Client: What is the target, and where does the binder sit?

Consultant: It is a Holliday junction resolvase, or possibly one domain of it, an enzyme that cuts four-way DNA junctions. The site is a helix face carrying several glutamates, plus nearby loops.

Client: The target sequence is: MIYQKIVINLEPKAQSRPRFARCGRGVVAYEKKEMRVWRAKCSELIEEAFRAEELMEGPLKIDVTFYILPPKYISSKKKLKEKLEAEEIFCDKKPDVDNYLKALLDSMTGVIFKDDGQVVECRARKLYSLKPRIEFEIKEMLDND

My starting antibody Fv is: VH: EVQLVQSGPELKKPGASVKVSCKASGYTFTHLRINWVRQAPGQGLEWMGWIYDKFDVPTYADDFKGRFVFSLDTSVSTAYLQISSLKAEDTAVYYCERRAGTSNWGQGTLVTVSS VL: DIQVTQSPSSLSASVGDRVTITCITSTDDIGNLNWYQQKPGKVPKLLISGAFNLQPGVPSRFSGSGSGTDFTLTISSLQPEDVATYYCLQRGLEPDTFGQGTKVEIK

In silico complex, binder last:
Amino acid sequence: MIYQKIVINLEPKAQSRPRFARCGRGVVAYEKKEMRVWRAKCSELIEEAFRAEELMEGPLKIDVTFYILPPKYISSKKKLKEKLEAEEIFCDKKPDVDNYLKALLDSMTGVIFKDDGQVVECRARKLYSLKPRIEFEIKEMLDND
Amino acid sequence: EVQLVQSGPELKKPGASVKVSCKASGYTFTHLRINWVRQAPGQGLEWMGWIYDKFDVPTYADDFKGRFVFSLDTSVSTAYLQISSLKAEDTAVYYCERRAGTSNWGQGTLVTVSS
Amino acid sequence: DIQVTQSPSSLSASVGDRVTITCITSTDDIGNLNWYQQKPGKVPKLLISGAFNLQPGVPSRFSGSGSGTDFTLTISSLQPEDVATYYCLQRGLEPDTFGQGTKVEIK
């Protein structure tokens, strides 16, 4: 019962850098609340859409598209309207695609798979869209593939 | 067959505290994620917030920041709602809900606060 | 500060009528809005998730539509067992917010 394409209606968010605070004589790493809230919501939506009863085992392949809200200098240009509506404009600005992927994979952990180390092949891209969301496909890699 | 079973009704005086439990069963390998919803007599549903053990942060709606505290005991798959300094306006049915493929609701816990 | 306004607050219709309930949100819901049914004396039940996705066991006469800030629950042919209060729930990174409810009765 594995869907070909899963749509998560949530604006993509990139993994933020850890922050540090003093705690007694030491230093602890911590993360902004907004990052944790985002991952919790993403995880909820993944579980609703994926509907798996058991975690996937073995090696996994994932293909992800992050649909990013465009900045005004893109969304205001008439020449780009058709390409933007067709979702054909790459997002070549920060945050980096690997940081978006880190946040997504953490949201999948404990919902789709036990450990993101199971992901042996990954393809990801960022596109501008007026309909921000995350789309992905995930499947088990069979032996001798 | 996920089931949420809540603790029984409570009758309390103003100023007391109450702790409502919500035990989840019928699933494995999932983190415990629970929404709390209040319904005062004759009124609509109010989302109070949620708690999710994986990300270590309860989230409260603005009206429920303060006297309302969510907690989890994952060893027994149970979520708790504690209300301190009870007021008459806290009289309501309190529901727990889990959304995971399907939506599962507890049966509700009536908390009555009267002198 | 999310505000969710349902309309109408109540309605009365005949068996077989088409019933439409609307939900207007103060900010865009990008397709996560839920619809719930609460029959008298019962716990709420999820009917539609993600604005459009009919839940298992829910009759096909129920459907959801809409986008942006405007969402609609439709009952294509009202049945006696559909007497209930219906709620929408705005979902997103902001705290979830229920609409105030729409009470549906049979004439």

Consultant: H: and L: mark the binder's heavy and light chains, each numbered sequentially, and unprefixed residues are the target's. All structures and binding outcomes here come from a prediction model, not from measurement. We compare each candidate with the reference, the best design so far.

Client: Take H:R33N with H:G101E. In CDR-H1, H:R33 lies against E44 and forms a salt bridge with E47; in CDR-H3, H:G101 grazes E47, E48 and R51.

Consultant: Predicted binding is essentially unchanged, so the reference stays. H:N33 hydrogen-bonds to E47 and H:E101 rests against R51. These contacts may offset the lost salt bridge.

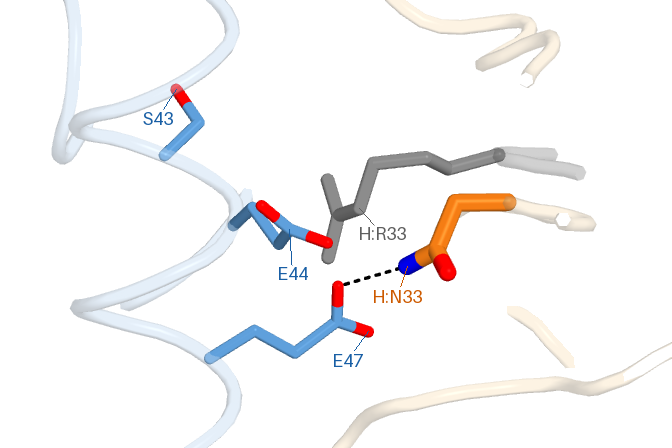
H:R33N beside S43, E44 and E47, with the old side chain gray, the new one orange and target residues blue. Dashes in these pictures mark polar contacts in a single prediction; the text goes by what most predictions agree on, which may be fewer bonds.

Client: What about H:T30R, L:I30R and L:R91S? H:T30 has no steady contact, L:I30 touches N9 and L10, and L:R91 in CDR-L3 pairs with E44 and E48, close to K41.

Consultant: Together they bring a large predicted loss, and the complex cannot be modelled reliably. Serine is probably too short to reach those glutamates, but any of the substitutions could contribute.

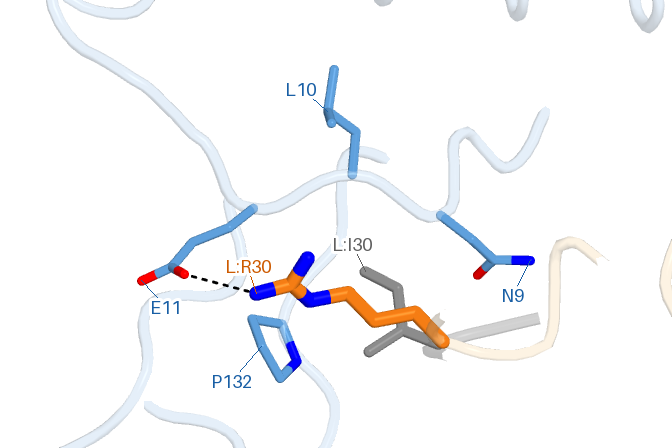
L:I30R with N9, L10, E11 and P132.

Client: And H:R33Y, H:F55N and L:P56L? H:R33 meets E44 and E47, H:F55 in CDR-H2 covers R39 and A40, and L:P56 brushes R51.

Consultant: This candidate underperforms badly in silico, with no dependable placement. Giving up both a salt bridge and an aromatic contact is a plausible cause.

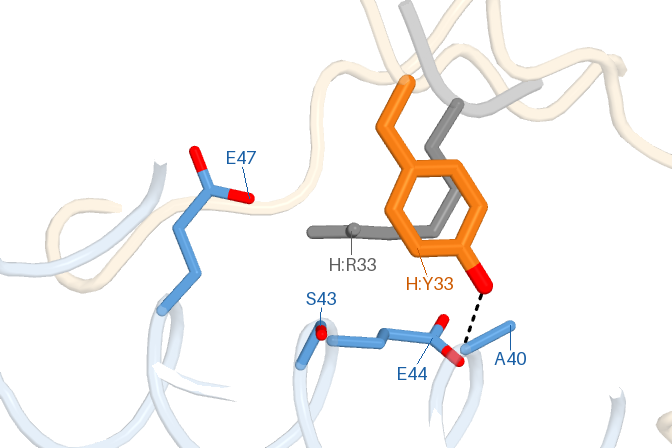
H:R33Y with A40, S43, E44 and E47.

Client: How do H:T28K and H:A100S fare? H:T28 only skims E53, and H:A100 sits against E47.

Consultant: Predicted affinity rises, and both enter the reference. H:K28 forms a salt bridge with E54, H:S100 keeps the E47 contact, and H:R33 gains a salt bridge with E44. Added positive charge probably suits this acidic loop, though the pair's effects cannot be separated.

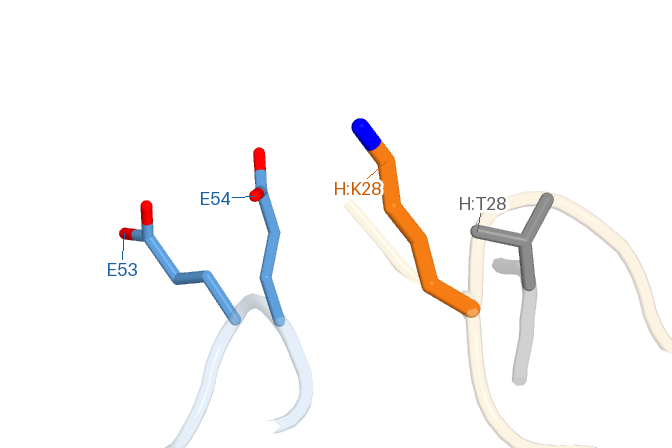
H:T28K with E53 and E54.

Client: What happens with H:R98G? That CDR-H3 arginine forms a salt bridge with E47.

Consultant: It is predicted to be damaging and is dropped. Glycine makes no steady contact, and the salt bridges from H:K28 to E54 and H:R33 to E44 also disappear. H:S100 gains a hydrogen bond to E47, apparently too little to replace the charge pairing.

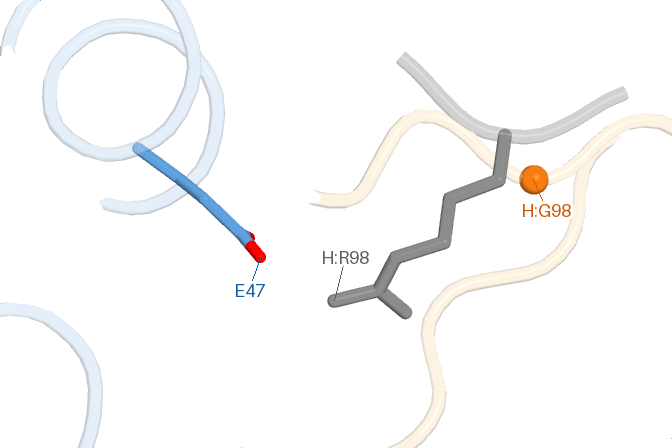
H:R98G with E47.

Client: And L:D96T, where the CDR-L3 aspartate pairs with K41?

Consultant: Predicted affinity falls sharply. Threonine hardly reaches K41, and H:W50 loses touch with it too. This lysine likely needs an acidic partner, especially with binder arginines nearby.

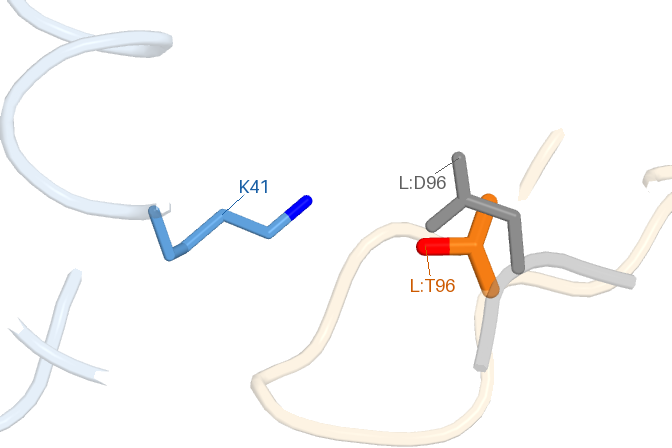
L:D96T with K41.

Client: Consider H:R98K, H:S100G and L:G92E. H:R98 pairs with E47, H:S100 touches it, and L:G92 grazes K41.

Consultant: Predicted binding is greatly reduced, and the model finds no convincing arrangement. Lysine preserves the charge, so arginine's shape may matter, or the glycine substitutions may disturb the loops. The contacts cannot decide this.

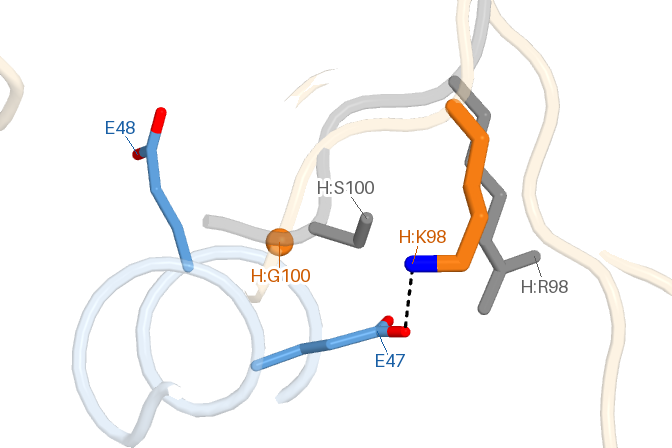
H:S100G and H:R98K with E47 and E48.

Client: What does L:R91I do? The arginine bridges to E44 and E48 while lying near the like-charged K41.

Consultant: It gives a large predicted loss, leaving the binder's position uncertain. Isoleucine is branched and nonpolar, so it probably leaves those carboxylates without a partner.

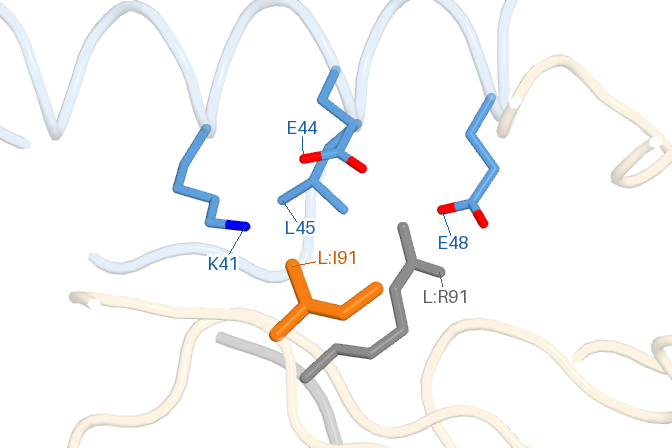
L:R91I with K41, E44, L45 and E48.

Client: And L:R91K, replacing that same arginine beside K41, E44 and E48?

Consultant: This one outperforms the reference in silico and replaces it. L:K91 keeps the E48 salt bridge and lies against L45, while H:N35 hydrogen-bonds to E44. The close approach to K41 is gone, so reduced repulsion may explain the gain, even though H:K28 and H:R33 lose their salt bridges to E54 and E44.

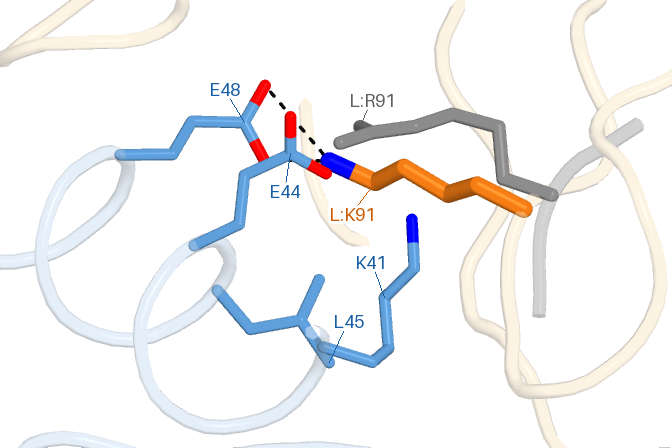
L:R91K with K41, E44, L45 and E48.

Client: How about H:F29N? This CDR-H1 ring nestles against E47, L55 and V111.

Consultant: Predicted binding is reduced, so the reference stands. Asparagine hydrogen-bonds to E47 but no longer touches L55 or V111. It is probably too short to fill the space.

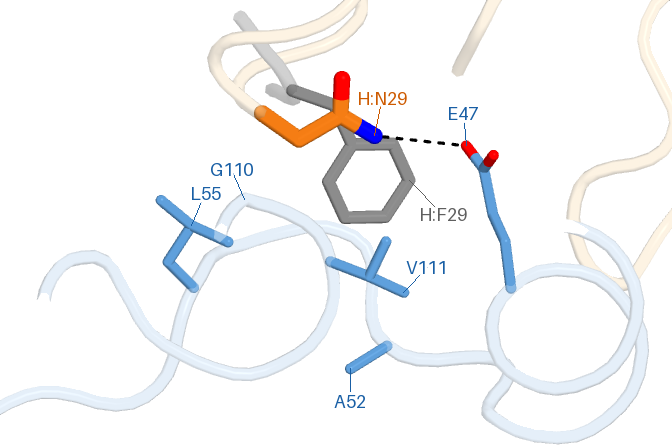
H:F29N with E47, A52, L55, G110 and V111.

Client: Take H:F29L, H:R99G and L:G92A. H:F29 contacts E47, L55 and V111; H:R99, near K41, pairs with E44 and touches E48; L:G92 skims K41.

Consultant: The combination is predicted to be severely damaging. The binder shifts, H:L29 retains only E47, and H:G99 scarcely meets either glutamate. A backbone hydrogen bond from L:A92 to K41 seems poor compensation for the lost packing and charge.

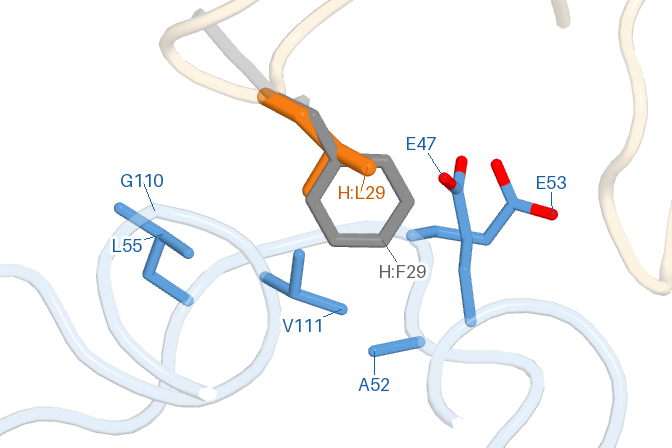
H:F29L with E47, A52, E53, L55, G110 and V111.

Client: And H:K28R, H:W50P and H:D56N? H:K28 now just brushes E53 and E54. In CDR-H2, H:W50 covers A40 and E44, and H:D56 pairs with R36.

Consultant: Predicted affinity drops steeply. H:R28 leans on E54, but H:P50 has no steady contact and H:N56 hardly reaches R36. The missing ring and salt bridge are likely causes, and proline may also distort the strand.

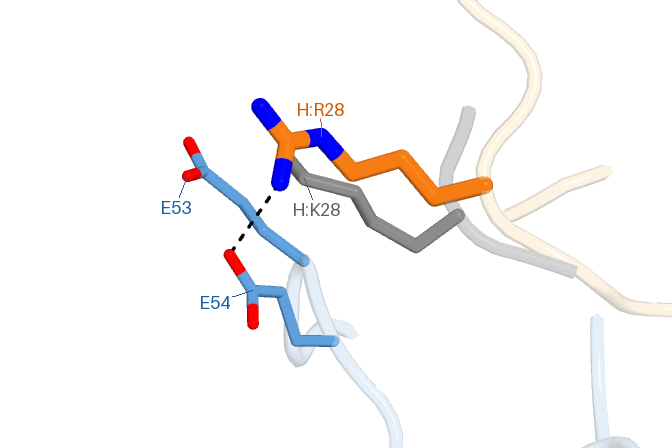
H:K28R with E53 and E54.

Client: What of H:R33H with L:S49E? H:R33 hydrogen-bonds to S43, touches E44 and pairs with E47; the framework residue L:S49 grazes E48.

Consultant: The pair underperforms by a wide margin in silico, without a trustworthy pose. Histidine is mostly neutral and glutamate could repel E48. Since asparagine is tolerated at H:33 in another pairing, lost charge there may not be the whole explanation.

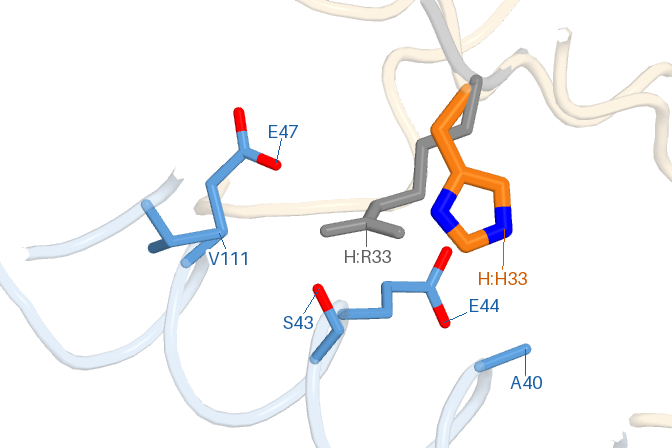
H:R33H laid onto the reference pose, with A40, S43, E44, E47 and V111.

Client: Consider H:G101A, H:T102K and L:G31A. H:G101 makes a backbone-to-backbone hydrogen bond with E47, while H:T102 and L:G31 lightly touch E48 and N9, respectively.

Consultant: The predicted loss is large, and no reliable complex emerges. Added bulk might crowd the interface, but H:101 accepts glutamate in an earlier candidate, so the cause is unclear.

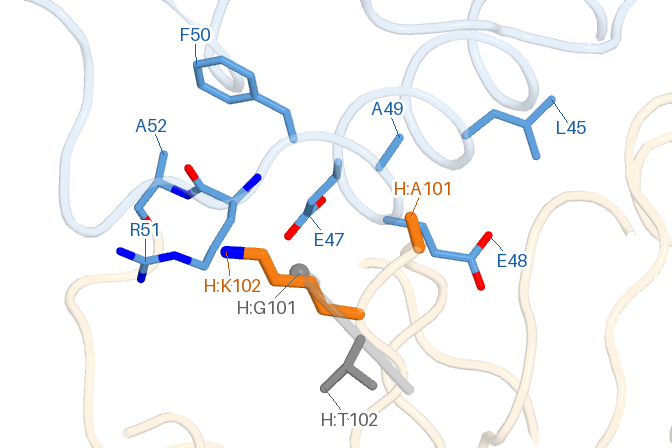
H:G101A and H:T102K laid onto the reference pose, with the target stretch from L45 to A52.

Client: And H:F29K, H:P58S and L:K91Q? H:F29 contacts E47, L55 and V111, H:P58 has no steady contact, and L:K91 touches L45 and pairs with E48.

Consultant: The set is predicted to be advantageous and becomes the reference. The binder shifts. H:K29 lies along E47, E53 and V111 and hydrogen-bonds to the backbones of A52, E53 and V111. L:Q91 hydrogen-bonds to E44 and E48 and keeps L45, while H:S58 stays out of contact. Lysine probably offers reach plus a donor for backbone carbonyls, and glutamine serves the acids without repelling K41, but no substitution can be credited alone.

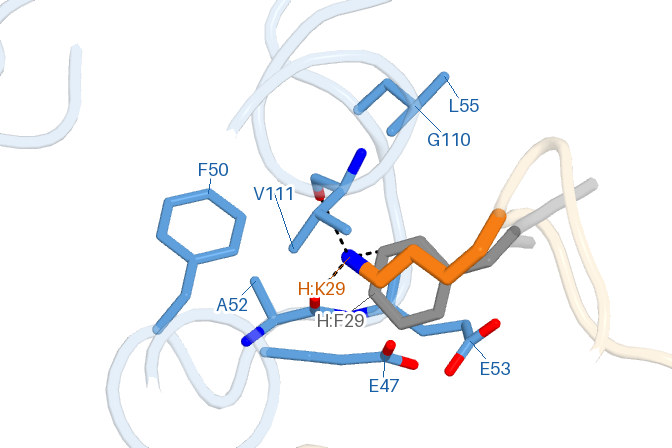
H:F29K with E47, F50, A52, E53, L55, G110 and V111.

Client: Which design is best overall?

Consultant: That one, with a large predicted gain over the start and a confidently modelled interface. It carries H:T28K, H:F29K, H:P58S, H:A100S and L:R91Q.

Its sequence is: VH: EVQLVQSGPELKKPGASVKVSCKASGYKKTHLRINWVRQAPGQGLEWMGWIYDKFDVSTYADDFKGRFVFSLDTSVSTAYLQISSLKAEDTAVYYCERRSGTSNWGQGTLVTVSS VL: DIQVTQSPSSLSASVGDRVTITCITSTDDIGNLNWYQQKPGKVPKLLISGAFNLQPGVPSRFSGSGSGTDFTLTISSLQPEDVATYYCLQQGLEPDTFGQGTKVEIK

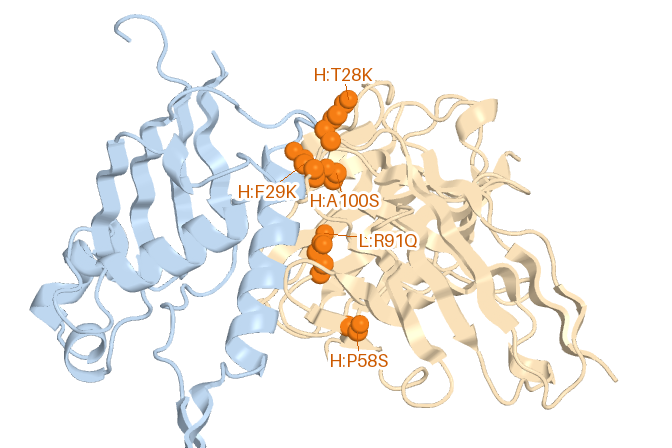
The final complex, with the target pale blue, the binder pale orange and side chains that differ from the start as orange spheres.

Client: So what does this target want from a binder?

Consultant: The predictions favor positive charges and hydrogen-bond donors facing E44, E47 and E48, supplied by H:R33, H:R98, H:R99 and a long polar residue at L:91, such as lysine or glutamine. K41 calls for the opposite charge, from L:D96. Single substitutions give the firmest evidence for H:98, L:91 and L:96.

At H:29, they favor a side chain long enough to reach V111, with lysine also engaging the loop backbone and H:K28 lying beside E53 and E54. The aromatic H:W50, H:Y52 and H:F55 cover the helix around A40, though their individual importance is untested.

They disfavor removing the partners of E47 or K41, shortening H:29, and placing a nonpolar side chain at L:91 among the glutamates.